A binder at this site had to cover exposed hydrophobic side chains on a helix, accommodate the acidic residues beside them, and satisfy the backbone of a neighbouring strand. The target was a DUF5615 domain-containing protein from the Bacteroidota/Chlorobiota group, and the binder was a nanobody. All structures and binding effects described here were computed, not measured.

Target sequence: MSTPIRYFTDEHVATAIAKGLRKRGIDVLTVSEADLLGTDDEDLLEFVREEERVIETQDRDFLQLADQVANHPGLVYAPQERSIGEMVRMLDLLFQVGDMEEMKGRVEYI

Starting nanobody: QVQLVETGGGLVQPGGSLRLSCTASGFKENYYIGTWYRQAPGKQRELVAVIGIKSGRGNYTDSVRGRFTISRDNTKNMVYLQMNSLKPEDTAVYYCNVGQPSSWGQGTQVTVSS

This is the structural model for those sequences.
């Protein structure tokens, strides 16, 4: 049994993206909903590891931290100029083809 | 360190076909998400197609859906992109990726012109 991709979005990702993903039946948790605003990236990384959620981020510092930690649940990086619609479509594309096992330790660029 | 080699590009007329190949080496795992991107001159690199290597399921951006097919051969660590009904708008350098940060191959040029 494969485990579908489940996302976690940090504070830099617009809430409209989480809403768009949910309309497509994708499990998303935001940093605000988890009551983790202001939490250091290292602690957020540990949180998502325990929750088994792929991190969606637009923050290059988070990307750099993920390179230093081999056992993260997966990360999807998007540059700041990606539109809300593009991000939702690209995250949905990944959701349709992958699972949590395939994303472990991986960084995808969208 | 992951190494990526893209091949199969070329010059083709509109309506033609090409098959791109991606060989990935230097990583520990055979299960990953394979991706094809393209970059036209003066534009950002854009996602074209994705495939779950374990599942074999592929998906596509709207501009190529129905014309392009992504596939893989797990025994050879190969990912392919079959491109049919090519249009001038498909002209770009095509890159594959396997989810490693900051690791890109040289790409393979696809040129569609009459």

Numbering runs sequentially along each chain and follows no antibody scheme. In the starting model, the binder's Ile33, Leu47, Val50 and Asn59 covered a patch formed by target Met90, Leu93, Leu94, Val97 and Met103. Binder Lys54 made a salt bridge with target Asp99, while binder Gly99 and Tyr37 hydrogen-bonded to the strand backbone at target Val107 and Tyr109, respectively. Each candidate was compared with the parent, the best design at that point.

## Candidate 1: Q100S

The binder's Gln100, in CDR3, only grazed target Val107. The Q100S variant was predicted to bind about as well as the parent and was not kept. Ser100 made no steady contact, and binder Ser55 lost its hydrogen bond to the backbone of target Val97. The glutamine had probably contributed little.

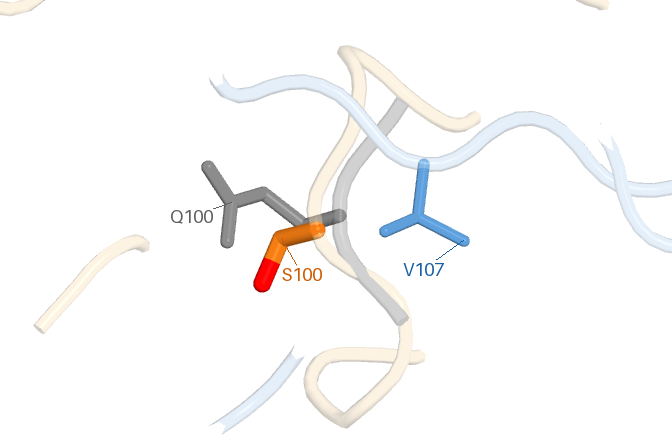
Q100S beside target Val107, with the old side chain in gray, the new one in orange and target residues in blue. Here and below, any dashes link polar atoms that lie close in one sampled model; the discussion ignores those that don't recur across predictions.

## Candidate 2: I53L

Binder Ile53, in CDR2, hydrogen-bonded to target Glu102 through its backbone. I53L left predicted binding as it was, and the parent stayed. Leu53 had no steady contact with the target. Exchanging one aliphatic side chain for another presumably offered the nearby carboxylate nothing new.

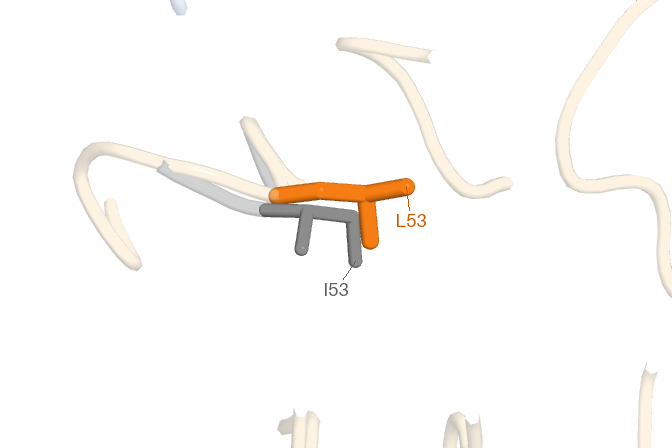
I53L, with the old binder laid onto the new pose and no target residue near enough to be drawn.

## Candidate 3: Y31G

In CDR1, binder Tyr31 brushed target Glu102 and Arg106. As far as modelled binding went, Y31G was neutral, so it was set aside. Gly31 kept only a faint contact with Glu102, suggesting that the ring supplied little in this pose.

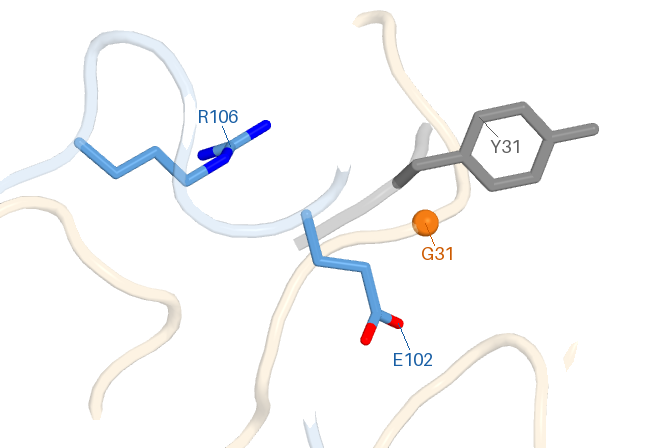
Y31G with target Glu102 and Arg106.

## Candidate 4: G52E

Binder Gly52, in CDR2, lay in marginal contact with target Val97 and Glu102. For the G52E variant, predicted affinity declined, and the mutation was dropped. No reliable pose emerged. A plausible cause was repulsion between the added carboxylate and target Asp99 and Glu102.

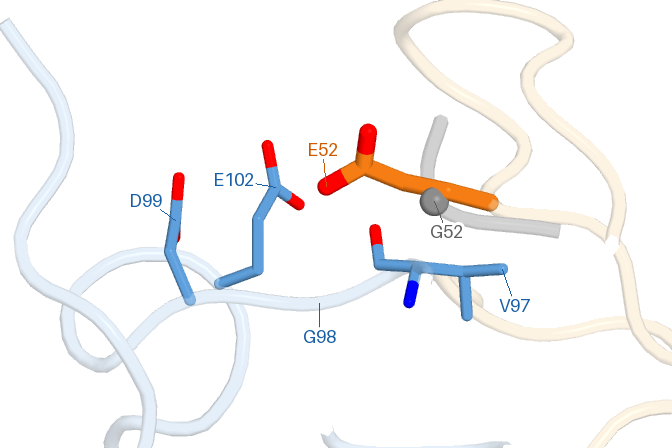
G52E with target Val97, Gly98, Asp99 and Glu102.

## Candidate 5: S55N

The binder's Ser55, also in CDR2, hydrogen-bonded to the backbone of target Val97. Modelled in complex with the target, S55N seemed no different as a binder, and the parent remained. Asn55 lost the bond and only skimmed Val97, so that bond appeared dispensable.

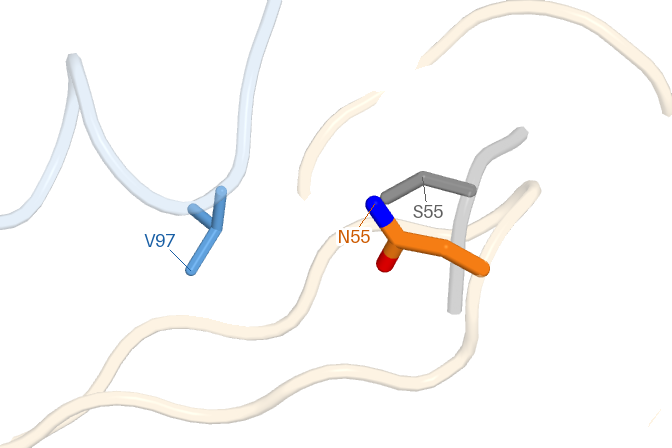
S55N beside target Val97.

## Candidate 6: I33E

Binder Ile33, in CDR1, rested against target Leu94, Gly98 and Met103. I33E pushed predicted binding downward and was discarded. The variant could not be placed on the target with confidence. Burying a charge against this largely nonpolar surface, close to target Glu102, was probably costly.

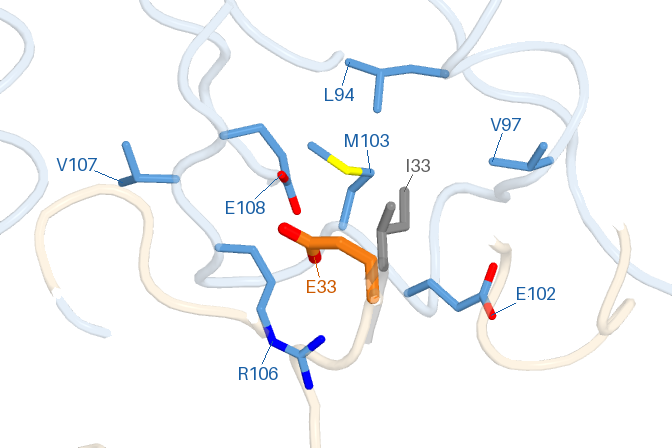
I33E laid onto the earlier design's pose, with target residues including Leu94, Glu102 and Met103.

## Candidate 7: V50F

Binder Val50, in CDR2, sat against Leu93 and Val97 of the target helix. The V50F variant was expected to bind less avidly than the parent and was not retained. Its placement was uncertain. Phenylalanine preserved the hydrophobic character, but the ring may have been too large for the space against the helix.

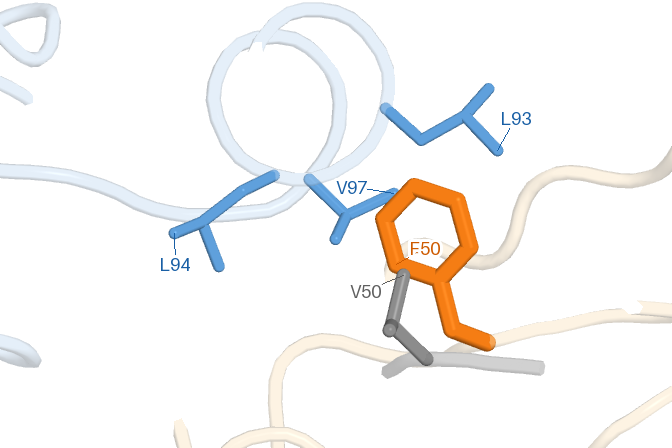
V50F with target Leu93, Leu94 and Val97.

## Candidate 8: Y31F

Y31F removed the hydroxyl from binder Tyr31, which lightly touched target Glu102 and Arg106. The mutation weakened predicted binding, and the parent stood. The modelling gave no dependable pose. The contacts did not explain this result, especially as removing the whole side chain had been tolerated.

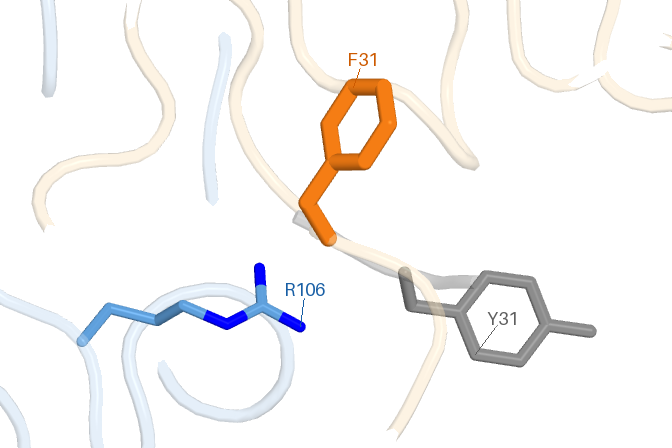
Y31F laid onto the earlier design's pose, beside target Arg106.

## Candidate 9: G52S

G52S added a small polar side chain at binder Gly52, on the fringe of target Val97 and Glu102. For computed binding, the mutation was beneficial, and this candidate became the parent.

Ser52 packed against Val97 and hydrogen-bonded to Glu102. Binder Ile33 gained contact with Glu102, and binder Trp104 with target Tyr109. In exchange, binder Lys54 lost its packing and backbone bond with Glu102, and binder Ser55 its bond to Val97. Serine probably helped by filling space at the helix without bringing in the charge that glutamate had.

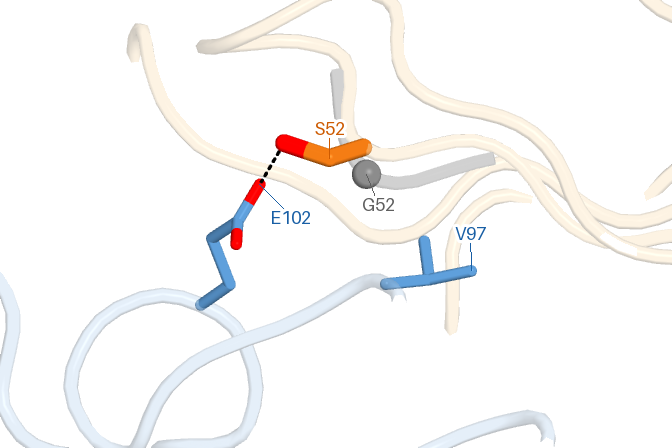
G52S with target Val97 and Glu102.

## Candidate 10: Q100S

Q100S was tried on the new parent, where binder Gln100 had no steady target contact. Predicted affinity held steady, and the mutation was not adopted. Ser100 also made no lasting contact, consistent with a side chain that played little part in the interface.

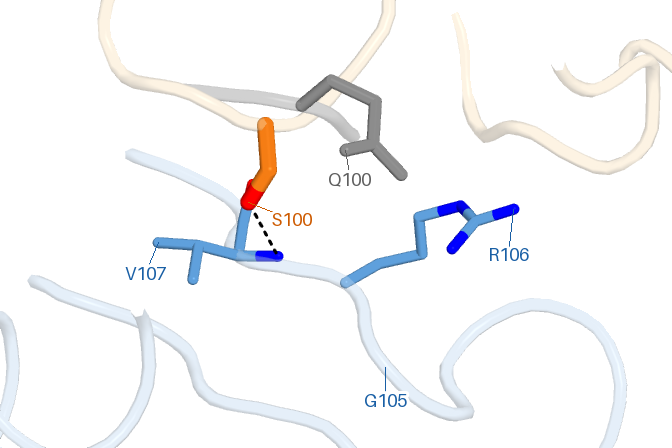
Q100S with target Gly105, Arg106 and Val107.

## Candidate 11: N59W

Binder Asn59, in CDR2, lay against target Leu93. In the model, N59W seemed a weaker binder, and it was rejected. The nanobody adopted a different pose, with Trp59 packing against and hydrogen-bonding to target Gln96. The bulky indole may not have fitted the original arrangement along the helix.

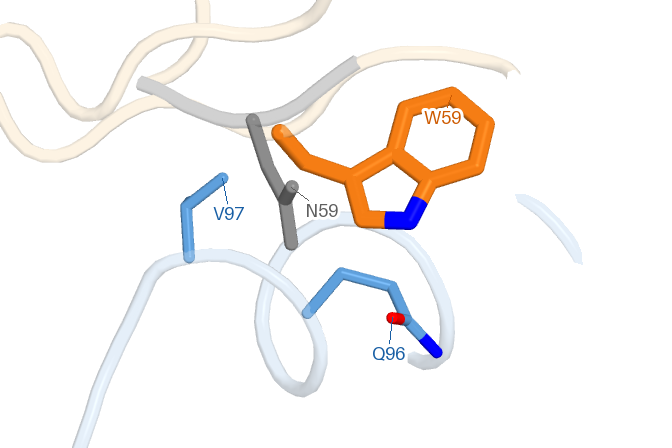
N59W with target Gln96 and Val97, the old binder laid onto the new pose.

## Candidate 12: I33N

In this parent, binder Ile33 packed against target Glu102. I33N moved predicted binding downward and went no further. No trustworthy pose was found. Since asparagine is uncharged, repulsion alone could not account for the losses at this position, and the missing hydrophobic surface was a likelier common cause.

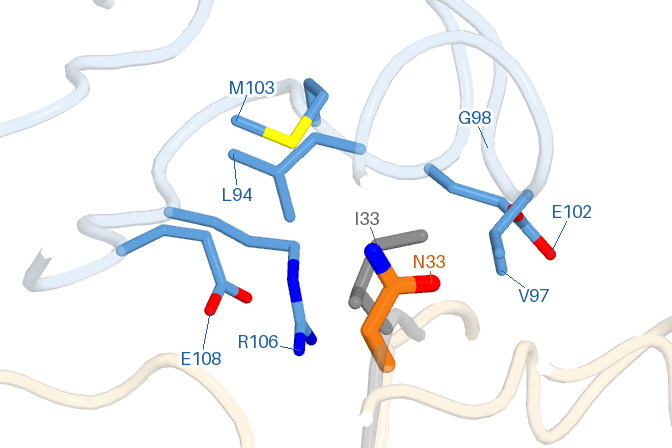
I33N among target residues including Leu94, Glu102 and Met103.

## Candidate 13: N59T

N59T put a small, branched residue in place of binder Asn59, which contacted target Leu93. The variant was predicted to bind about as well as the parent, which was retained. Thr59 packed against target Leu93, Gln96 and Val97 and hydrogen-bonded to Gln96. In the framework, binder Tyr37 gained contact with target Glu108, and binder Gln44 with target Arg82. A compact side chain seemed to fit here, although the added contacts brought no clear benefit.

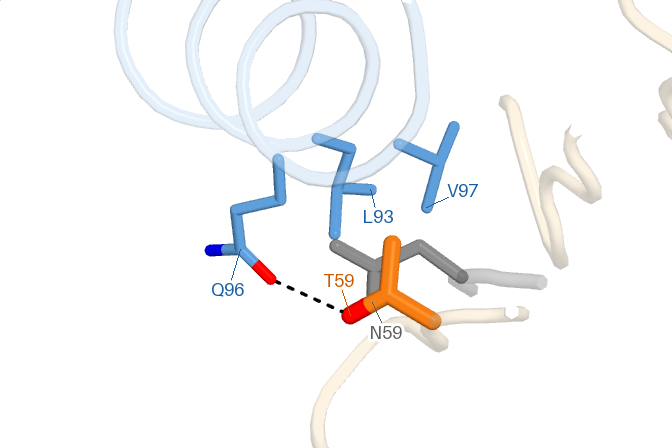
N59T with target Leu93, Gln96 and Val97.

## Candidate 14: I33V

I33V trimmed a single carbon from binder Ile33, which leaned on target Glu102. The mutation weakened computed binding and was not kept. Val33 still touched Glu102 and made a backbone hydrogen bond to target Arg106, so the contacts offered no obvious cause. Together with the glutamate and asparagine results, this suggested that the site needed isoleucine's full nonpolar reach.

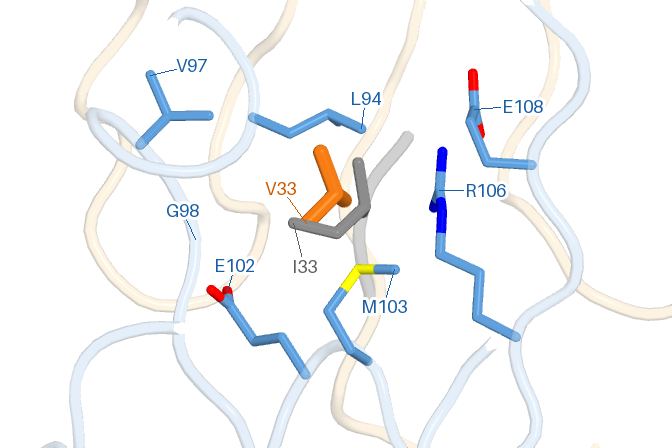
I33V among target residues including Leu94, Glu102, Met103 and Arg106.

## Candidate 15: S52L

Binder Ser52 packed against target Val97 and hydrogen-bonded to target Glu102. For predicted binding, S52L was neutral, and serine stayed.

Leu52 kept the Val97 contact but gave up the hydrogen bond, and the pose shifted. Binder Asn59 gained hydrogen bonds to target Gln96 and the Leu93 backbone, and binder Gly99 paired with the backbone of target Tyr109. Binder Ile33 lost contact with Glu102, and binder Tyr37 lost its bonds to target Glu108 and Tyr109. These changes may have cancelled out. Tolerance of leucine also suggested that glutamate's problem here had been charge more than size.

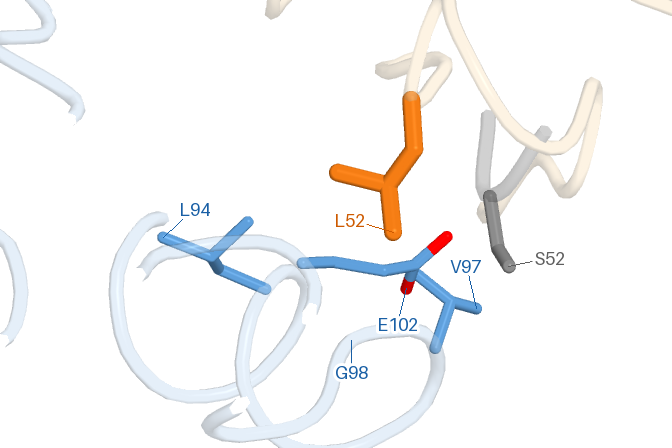
S52L with target Leu94, Val97, Gly98 and Glu102.

## Candidate 16: I53S

In the parent carrying Ser52, binder Ile53 made only glancing contact with target Glu102. For the I53S variant, predicted affinity improved greatly, and the mutation was kept.

Ser53 hydrogen-bonded to Glu102 through both its backbone and its side chain. In CDR1, binder Glu29 gained contact with target Arg106, while binder Tyr31 packed against Glu102 and made a backbone hydrogen bond to Arg106. A hydroxyl could serve the carboxylate as neither isoleucine nor leucine could, and the smaller residue may have let CDR1 settle closer. I53S was tested only alongside Ser52, so its effect alone remained unknown.

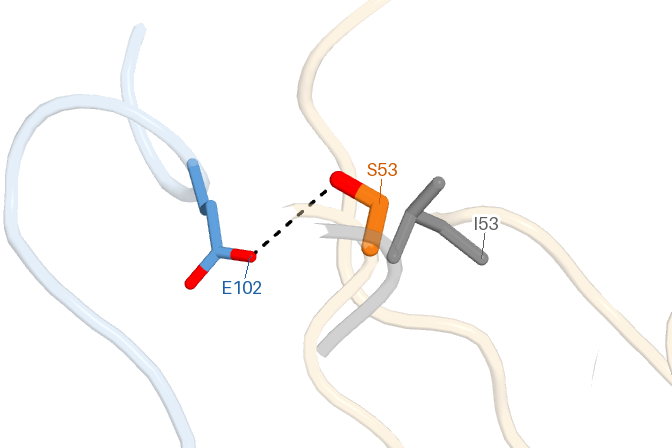
I53S beside target Glu102.

## The final design and what the site favored

The best design carried G52S and I53S. It was predicted to bind far better than the starting nanobody, with moderate confidence in the modelled interface.

Final nanobody: QVQLVETGGGLVQPGGSLRLSCTASGFKENYYIGTWYRQAPGKQRELVAVISSKSGRGNYTDSVRGRFTISRDNTKNMVYLQMNSLKPEDTAVYYCNVGQPSSWGQGTQVTVSS

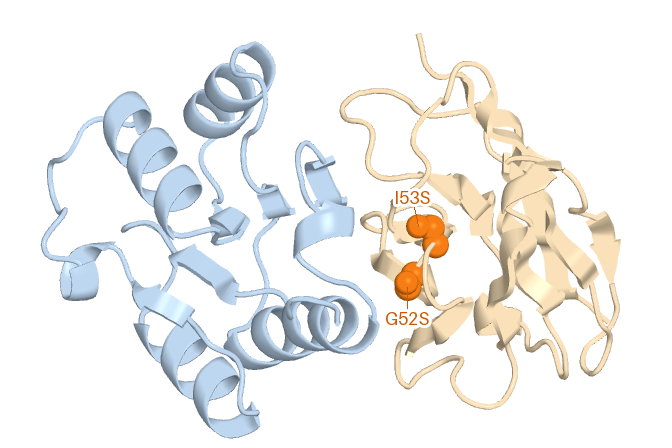
The whole final complex, with the target in pale blue, the binder in pale orange and the side chains that differ from the start as orange spheres.

The predictions favored small hydrogen-bond donors at binder positions 52 and 53, facing target Glu102, although leucine was also tolerated at 52. Complementary charges flanked them, with binder Lys54 meeting target Asp99 and Glu101, and binder Glu29 meeting target Arg106. Binder Gly99 and Tyr37 held the target strand, and binder Leu47 covered target Met90. These flanking contacts were never tested by mutation.

Over the hydrophobic patch, the models preferred isoleucine at binder position 33, against target Leu94 and Met103, and compact residues along the helix: valine at 50 and asparagine or threonine at 59. Binder positions 55 and 100 were indifferent to the substitutions tried. The predictions argued against an acid at 52, a polar or shorter residue at 33, large aromatics at 50 or 59 and, for unclear reasons, phenylalanine at 31.